Engineer: The target is a CHC2 zinc finger domain-containing protein from Metamycoplasma hominis, possibly just one domain of it: MFEIVKQKLNIVDVISLYISLTKKGKNYVACCPFHGEKTPSFVVSQEKQIFKCFGCSKSGNLITFIELYTKKSPLESIKELVSKFNLNIDLTRFSNSITTTTKNKKIYTI

The starting design is an 89-residue minibinder: SKSKDLSEEDFFEFIEDIDEYFISLMADAYKEGDEKEIRKILPMFMKNKIEYGGEFKNIEDVANYLKKLLSKLGLGDIFDFVKKVLKEL

Modelled complex:
């Protein structure tokens, strides 16, 4: 269900809406937003499209980040991303578990 | 372009790619005499290698790897200090 949003968005761009990332080699780093620590142990891989905090062990994809950061449901998290990035996705049809959109000109299929 | 089949190998490669980053954090802390910061970073490094490294079954295995990595990066002289911290863990 969330595959289309993950395919259209870059985890670095999504996370950058909420926290400042610094590029370090192939990866991006920051202080973790999920636990109180000043060591920049939060690492984002653009290549693998994942994040991991090495201080608190939270990890996942861009949807996981939004759920953890905003404390919203998966559907609300997707709606926020669609709005902030102006994605052309019909969320009404998406919630019916099949993601063949009628107006989406870019479909990143399985 | 894949998203739902994040392989364990992809995650393992990600973990390995950051070893030099954590070494640089420890080196910076060492230069500033910030022993408290090294005591935060070193357990993160150790836990990560033991939990995800596959070949690292104990603290001694990771310490040997860390010694080799520090020497490769020209940072071998901080290993004595790091070793002191490891014994306290």
């Amino acid at each position: 269900m969330f595959e289309i949003v993950k395919q259209k968005l870059n985890i670095v761009d999504v996370i950058s809406l909420y926290i400042s990332l610094t590029k370090k080699g192939k990866n991006y780093v920051a202080c973790c937003p999920f636990h109180g620590e000043k060591t920049p142990s939060f690492v984002v891989s653009q290549e693998k499209q994942i994040f991991k905090c090495f201080g608190c062990s939270k990890s996942g994809n861009l949807i996981t980040f939004i759920e953890l950061y905003t404390k919203k449901s998966p559907l609300e998290s997707i709606k926020e991303l669609v709005s902030k990035f102006n994605l052309n996705i019909d969320l009404t049809r998406f919630s019916n578990s099949i993601t063949t959109t009628t107006k989406n000109k870019k479909i990143y299929t399985i | 372009s894949k998203s739902k089949d994040l392989s364990e190998e992809d995650f393992f490669e990600f973990i390995e790619d950051i070893d030099e980053y954590f070494i640089s954090l420890m080196a910076d802390a060492y230069k500033e005499g910030d022993e408290k910061e090294i005591r935060k970073i070193l357990p993160m490094f150790m836990k990560n290698k033991i939990e995800y490294g596959g070949e690292f079954k104990n603290i001694e295995d990771v310490a040997n790897y860390l010694k080799k990595l520090l020497s490769k990066l020209g940072l071998g002289d901080i290993f004595d200090f790091v070793k002191k911290v490891l014994k306290e863990l």

Where does it sit?

Analyst: All structures and binding outcomes here are computed predictions, not measurements. The binder's first helix lies across the target's strands, with Phe14 against target Val43, Ser45, Ile50, Lys52 and Phe54. Binder Ile15, Ile18, Phe22, Met44 and Asn48 also gather around that Phe54, a loop residue. At the edges, binder acids pair with target Lys26 and Lys48. Each trial changes the best binder so far, the reference.

Engineer: Is binding gained or reduced with Asp17→Tyr and Met44→Lys? Asp17 forms a salt bridge with target Lys26, and Met44 rests on target Ser41, Phe54 and Gly55.

Analyst: Greatly reduced, the prediction says. No reliable pose emerges. Losing a salt bridge or putting a charge against an aromatic ring could each be responsible.

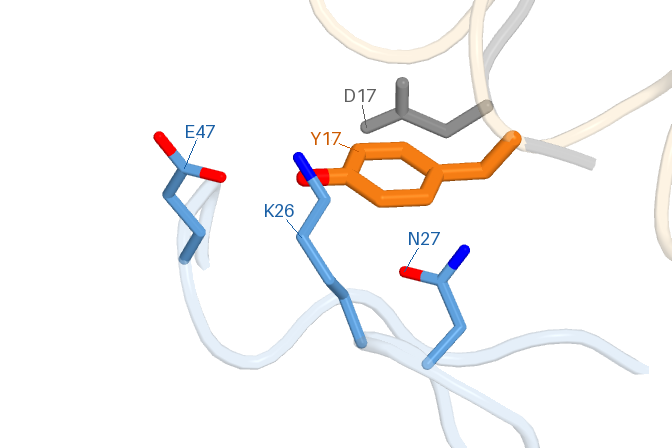
Asp17→Tyr, laid onto the reference pose, near target Lys26, Asn27 and Glu47, with the old side chain gray, the new orange and target residues blue. Dashes in these pictures mark polar contacts in a single prediction; the description keeps to bonds found in a majority of the models.

Engineer: Report the expected outcome of Ile15→Val and Tyr52→His. Ile15 touches target Lys52 and Phe54, while binder Tyr52 only grazes that lysine.

Analyst: Likely comparable to the reference, which stays. Val15 keeps target Phe54 but loses Lys52, to which His52 now hydrogen-bonds. The loss and gain may cancel.

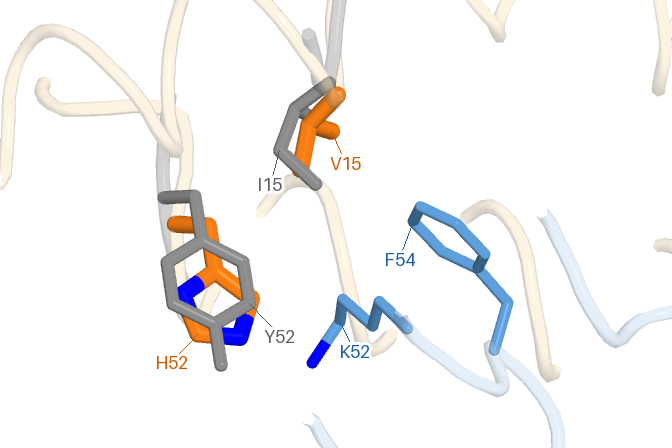
Ile15→Val and Tyr52→His beside target Lys52 and Phe54.

Engineer: Are Leu6→Met and Tyr21→Arg a help, a hindrance or neither? Leu6 contacts target Ile50. Tyr21 lies against target Lys24 and Val29 and hydrogen-bonds to the Pro40 backbone.

Analyst: A large predicted hindrance, leaving the binder's placement uncertain. Arginine may be unwelcome so near target Lys24, though its effect cannot be separated from Met6's.

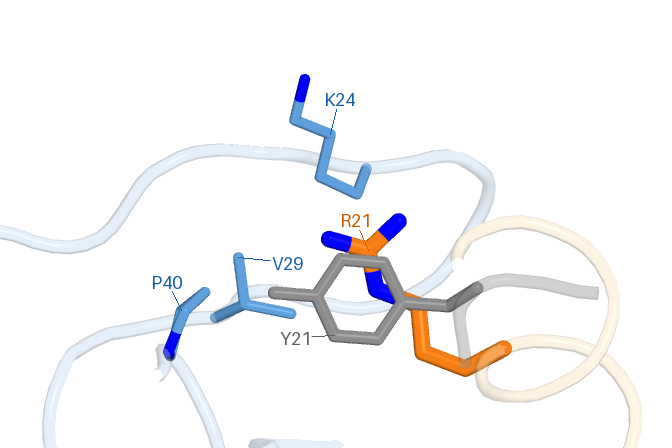
Tyr21→Arg with target Lys24, Val29 and Pro40.

Engineer: How does Glu13→Arg with Met44→Ile fare? Glu13 pairs with target Lys48, and Met44 covers target Phe54 and Gly55.

Analyst: It fares worse in the model, with no dependable pose. Arginine presumably turns attraction into repulsion, and branched isoleucine may fit poorly where flexible methionine lies.

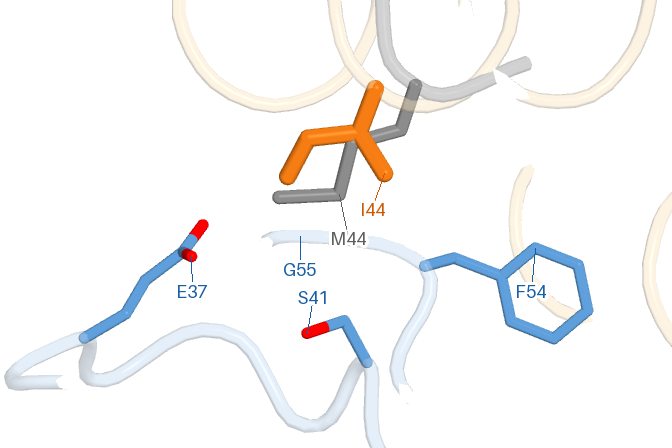
Met44→Ile, laid onto the reference pose, with target Glu37, Ser41, Phe54 and Gly55.

Engineer: Do Ser3→Gln and Lys47→Gln gain or reduce binding? Ser3 has no lasting target contact, and Lys47 just brushes target Ser57.

Analyst: Neither; predicted binding is about unchanged, so they are not kept. Gln3 skims target Lys6 and Gln47 has no regular partner, suggesting both are peripheral.

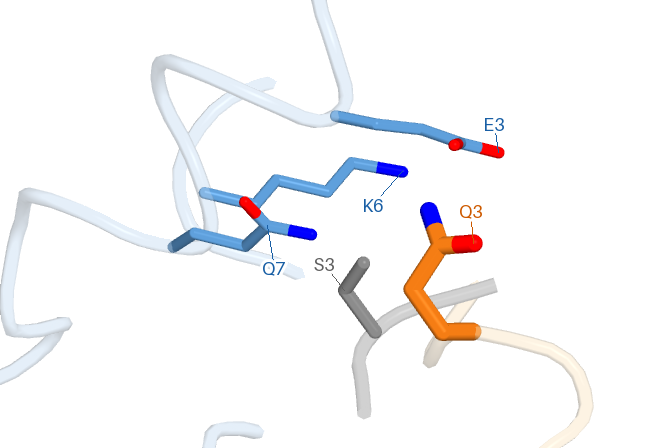
Ser3→Gln near target Glu3, Lys6 and Gln7.

Engineer: What is expected of Glu37→Pro with Lys47→Ala? Binder Glu37 hydrogen-bonds to target Thr39, and Lys47 has that faint contact with Ser57.

Analyst: Likely impaired relative to the reference. The pose is unresolved. Since position 47 tolerates glutamine, proline is the likelier cause: it removes the hydrogen-bonding side chain and may disturb the second helix.

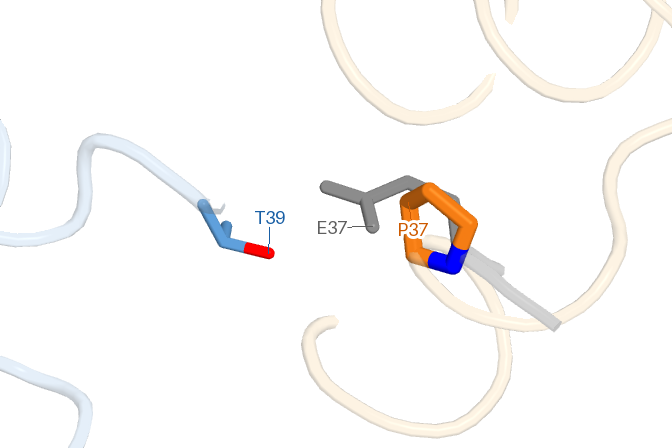
Binder Glu37→Pro beside target Thr39.

Engineer: What is your verdict on Phe11→Met and Asn48→Asp? Phe11 leans on target Lys52, and Asn48 on target Phe54.

Analyst: A help, as predicted binding goes, and this becomes the reference. Met11 still touches target Lys52, Asp48 forms a salt bridge with it, and binder Asp17 gains packing against target Lys26. Giving Lys52 an acidic partner plausibly explains the gain, although neither change is tested alone.

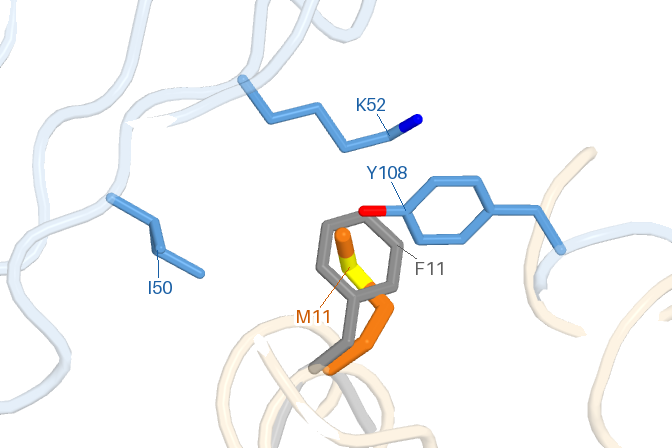
Phe11→Met with target Ile50, Lys52 and Tyr108.

Engineer: Describe how Tyr21→Gln with Phe22→Met fares. Tyr21 now meets target Lys24, Val29 and Val43 and bonds to the Pro40 backbone, while Phe22 touches target Phe54.

Analyst: It is predicted to fare worse. Gln21 trades the backbone bond for one to target Asn27, and Met22 keeps its Phe54 contact. The pose shifts, taking binder Phe14 off target Val43 and Phe54, and binder Met11 off target Lys52. The lost rings may help seat the first helix.

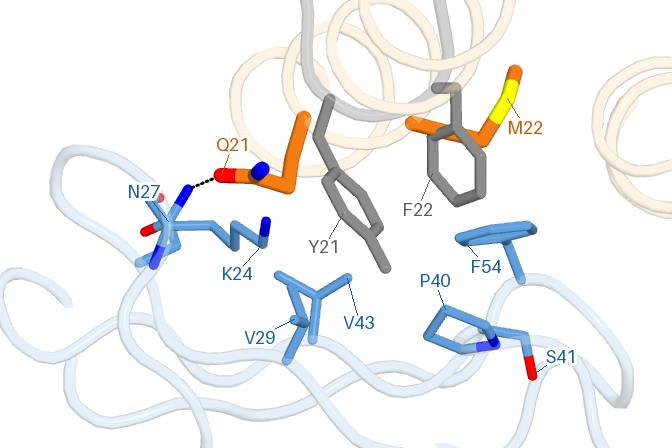
Tyr21→Gln and Phe22→Met among target residues including Asn27, Pro40, Val43 and Phe54.

Engineer: Is binding gained or reduced with Phe14→Trp and Ile41→Pro? Phe14 nestles among target Val43, Ser45, Ile50, Lys52 and Phe54, whereas Ile41 hardly reaches target Thr39.

Analyst: Sharply reduced in the prediction, without a trustworthy pose. Tryptophan may be the wrong shape for that spot, and proline, lacking a backbone amide hydrogen, may break the second helix.

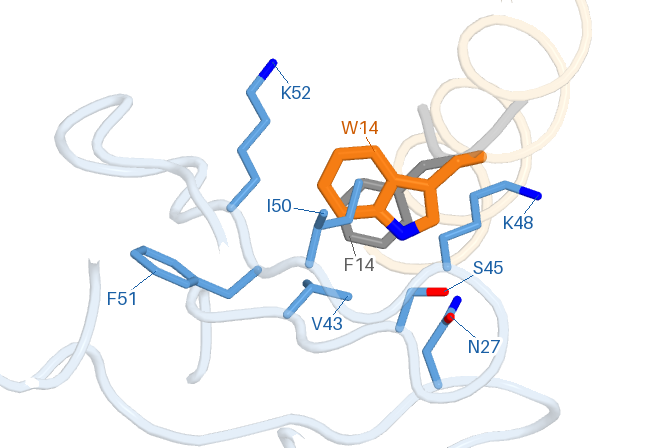
Phe14→Trp among target residues including Val43, Ser45, Ile50 and Lys52.

Engineer: Report the expected outcome of Ile18→Tyr and Glu51→Met. Ile18 sits against target Phe54, and Glu51 has no consistent target partner.

Analyst: Likely much impaired relative to the reference. The model cannot place this binder with confidence. I suspect position 18, where a long ring with a hydroxyl could crowd the nonpolar cluster.

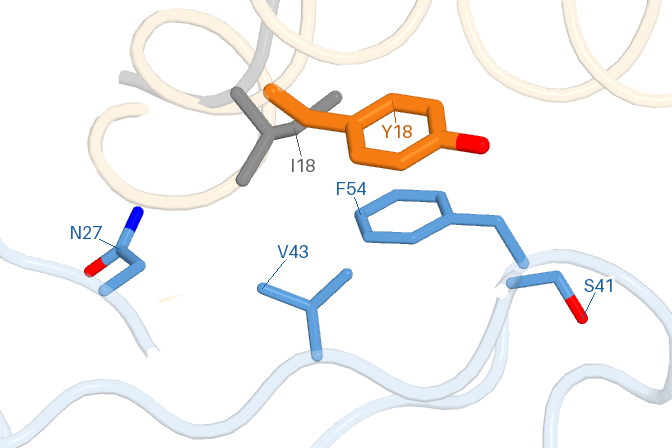
Ile18→Tyr with target Asn27, Ser41, Val43 and Phe54.

Engineer: Do Glu8→Met and Tyr21→Leu help or hinder? Glu8 makes no stable target contact, and Tyr21 spans target Lys24, Val29, Val43 and the Pro40 backbone.

Analyst: Neither, really, by prediction, so the reference stands. Met8 stays off the target, while Leu21 meets target Val43, Ser45 and Ile50 in a different pose. Leucine seems to support another arrangement, so this does not show that it can do tyrosine's job.

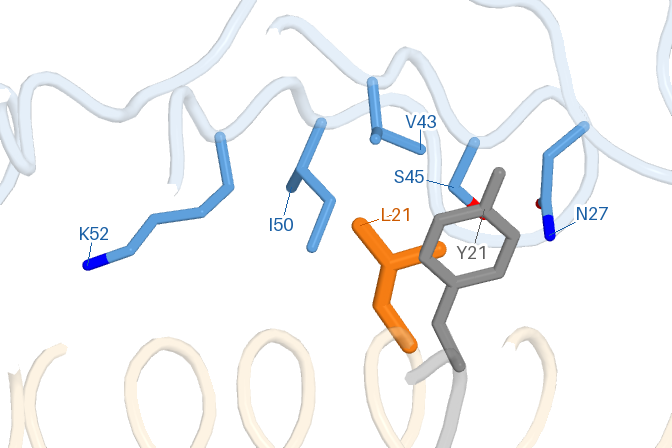
Tyr21→Leu, with the old binder laid onto the new pose, near target Asn27, Val43, Ser45, Ile50 and Lys52.

Engineer: How does Phe14→Val with Ile41→Asn fare? Phe14 occupies the patch around target Val43 and Ile50, and Ile41 lightly touches target Thr39.

Analyst: It fares far worse in the model, and no convincing pose appears. Valine is probably too short to fill the patch. Together with the tryptophan result, this suggests a close fit for phenylalanine, though both trials also change position 41.

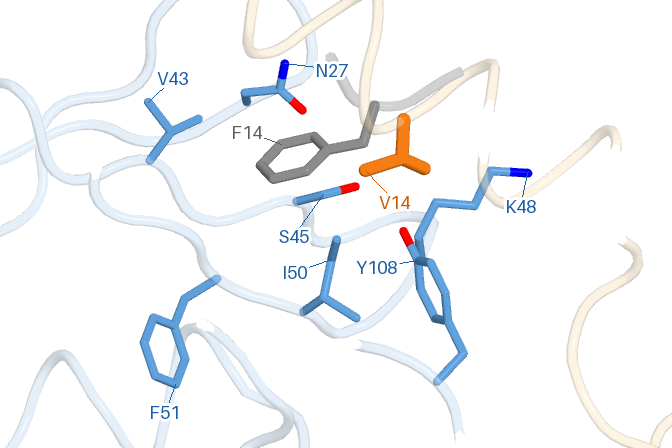
Phe14→Val among target residues including Val43, Ser45, Ile50 and Phe51.

Engineer: Is binding gained or reduced with Ser3→Pro and Lys4→Pro? Both sit in the binder's opening loop, without persistent target contacts.

Analyst: Gained, the model predicts, and both carry forward. Pro3 rests against target Lys6, while Pro4 remains free. The pose shifts: binder Phe14 reaches target Val44, and binder Ile15 and Ile18 reach target Lys52. Met11 leaves that lysine, and Phe14 and Ile15 leave target Phe54. Proline restricts backbone motion, so a stiffer loop may be the benefit.

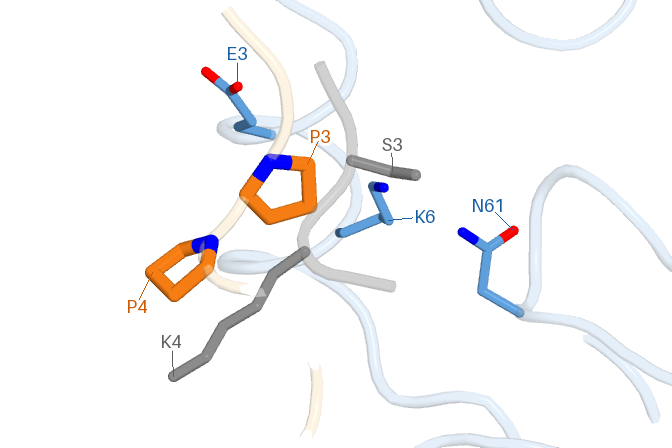
Ser3→Pro and Lys4→Pro near target Glu3, Lys6 and Asn61.

Engineer: What is expected of Asp10→Asn with Ile18→Leu? Asp10 lies against target Lys48, and Ile18 now touches target Val43, Lys52 and Phe54.

Analyst: Likely severely impaired relative to the reference. Asn10 keeps its contact, and Leu18 loses only Phe54, with small contact exchanges elsewhere. That gap, or the missing negative charge beside target Lys48, may matter, but the contacts do not fully explain so large a drop.

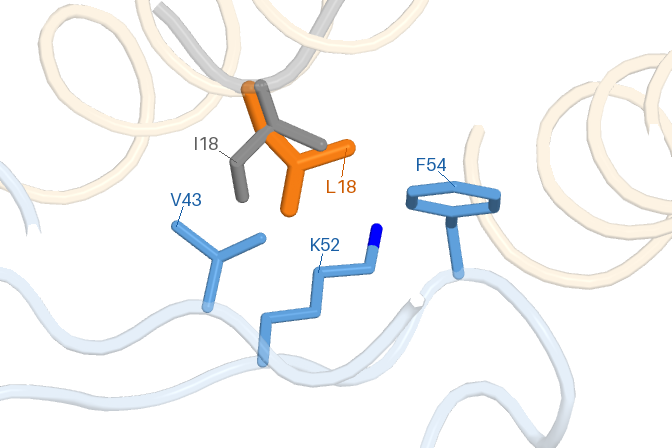
Ile18→Leu with target Val43, Lys52 and Phe54.

Engineer: Give me your verdict on Phe22→Tyr and Met44→Leu. Both old residues touch target Phe54, and Met44 also meets target Glu37 and Gly55.

Analyst: A major hindrance to predicted binding, with the pose left in doubt. Both changes look conservative, but the space around target Phe54 may not accept an added hydroxyl, a branched side chain, or the two together.

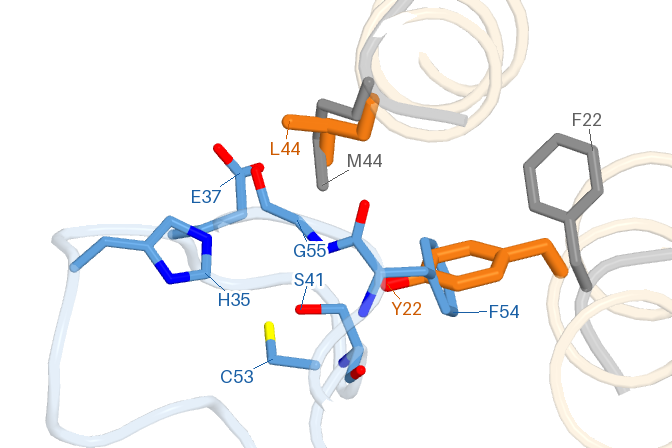
Met44→Leu and Phe22→Tyr, laid onto the reference pose, near target residues including Glu37, Phe54 and Gly55.

Engineer: How does Leu6→Ile with Tyr52→Asn fare? Leu6 contacts target Lys48 and Ile50, and binder Tyr52 lies on target Lys52.

Analyst: It is predicted to fare better and becomes the reference. Ile6 fits against target Ile50 and Gly60, Asn52 hydrogen-bonds to target Ser57, and binder Asp5 gains a hydrogen bond to target Asn61. Some packing against the two lysines is rearranged or lost. Better anchoring at the edges may explain the gain, with either change contributing.

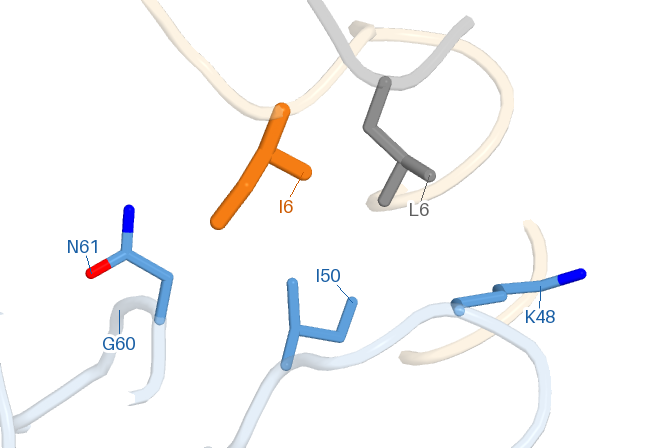
Leu6→Ile with target Lys48, Ile50, Gly60 and Asn61.

Engineer: Is binding gained or reduced with Lys47→Arg and Ser71→Asn? Neither old residue keeps in touch with the target.

Analyst: Neither; computed binding is essentially unchanged, and the reference stays. The new residues also remain off the interface, which probably explains it.

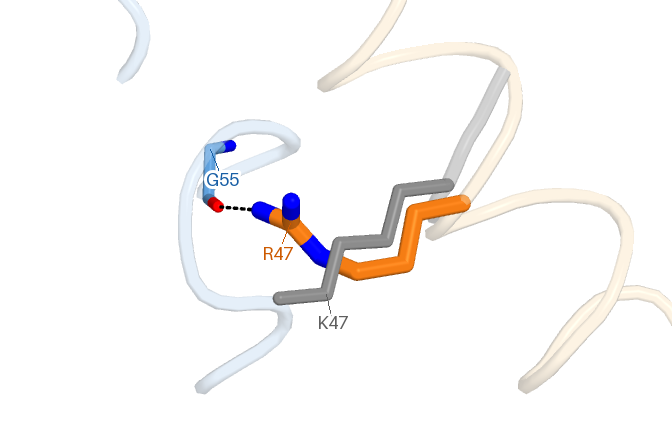
Lys47→Arg with target Gly55.

Engineer: Which design comes out best overall?

Analyst: The one carrying Ser3→Pro, Lys4→Pro, Leu6→Ile, Phe11→Met, Asn48→Asp and Tyr52→Asn. It is predicted to be far better than the start, with a confidently modelled interface. Its sequence is: SKPPDISEEDMFEFIEDIDEYFISLMADAYKEGDEKEIRKILPMFMKDKIENGGEFKNIEDVANYLKKLLSKLGLGDIFDFVKKVLKEL

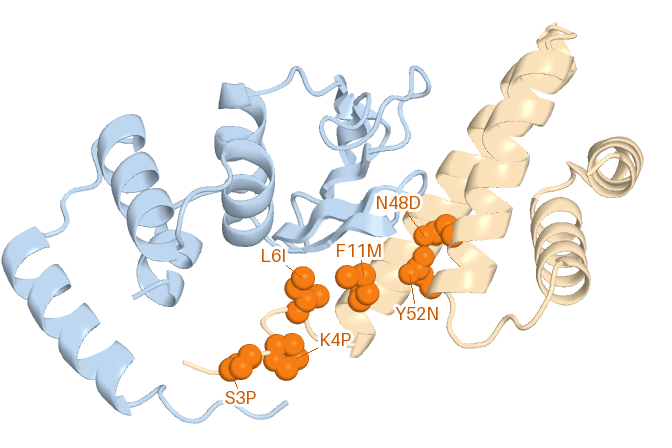
The whole final complex, with the target pale blue, the binder pale orange and side chains that differ from the start as orange spheres.

Engineer: What does this target want from a binder?

Analyst: The predictions favor a closely fitted nonpolar center. Binder Phe14 lies across the target strands bearing Val43 and Ile50, while binder Ile18, Tyr21, Phe22, Leu25 and Met44 surround target Phe54. That suggests keeping phenylalanine at 14 and 22, compact isoleucine at 18, flexible methionine at 44, and tyrosine at 21 to combine packing with a bond to the target backbone.

Around that center, they favor acids facing lysines: binder Asp5, Glu13, Asp17 and Asp48 pair with target Lys6, Lys26, Lys48 and Lys52, respectively. Short polar side chains at binder 48 and 52 reach target Ser57, and the favored opening loop has prolines followed by a nonpolar residue at 6.

They argue against reshaping the central side chains, adding positive charge near target lysines, or putting proline in the second helix. Because every trial pairs two changes, each single-position preference remains an inference.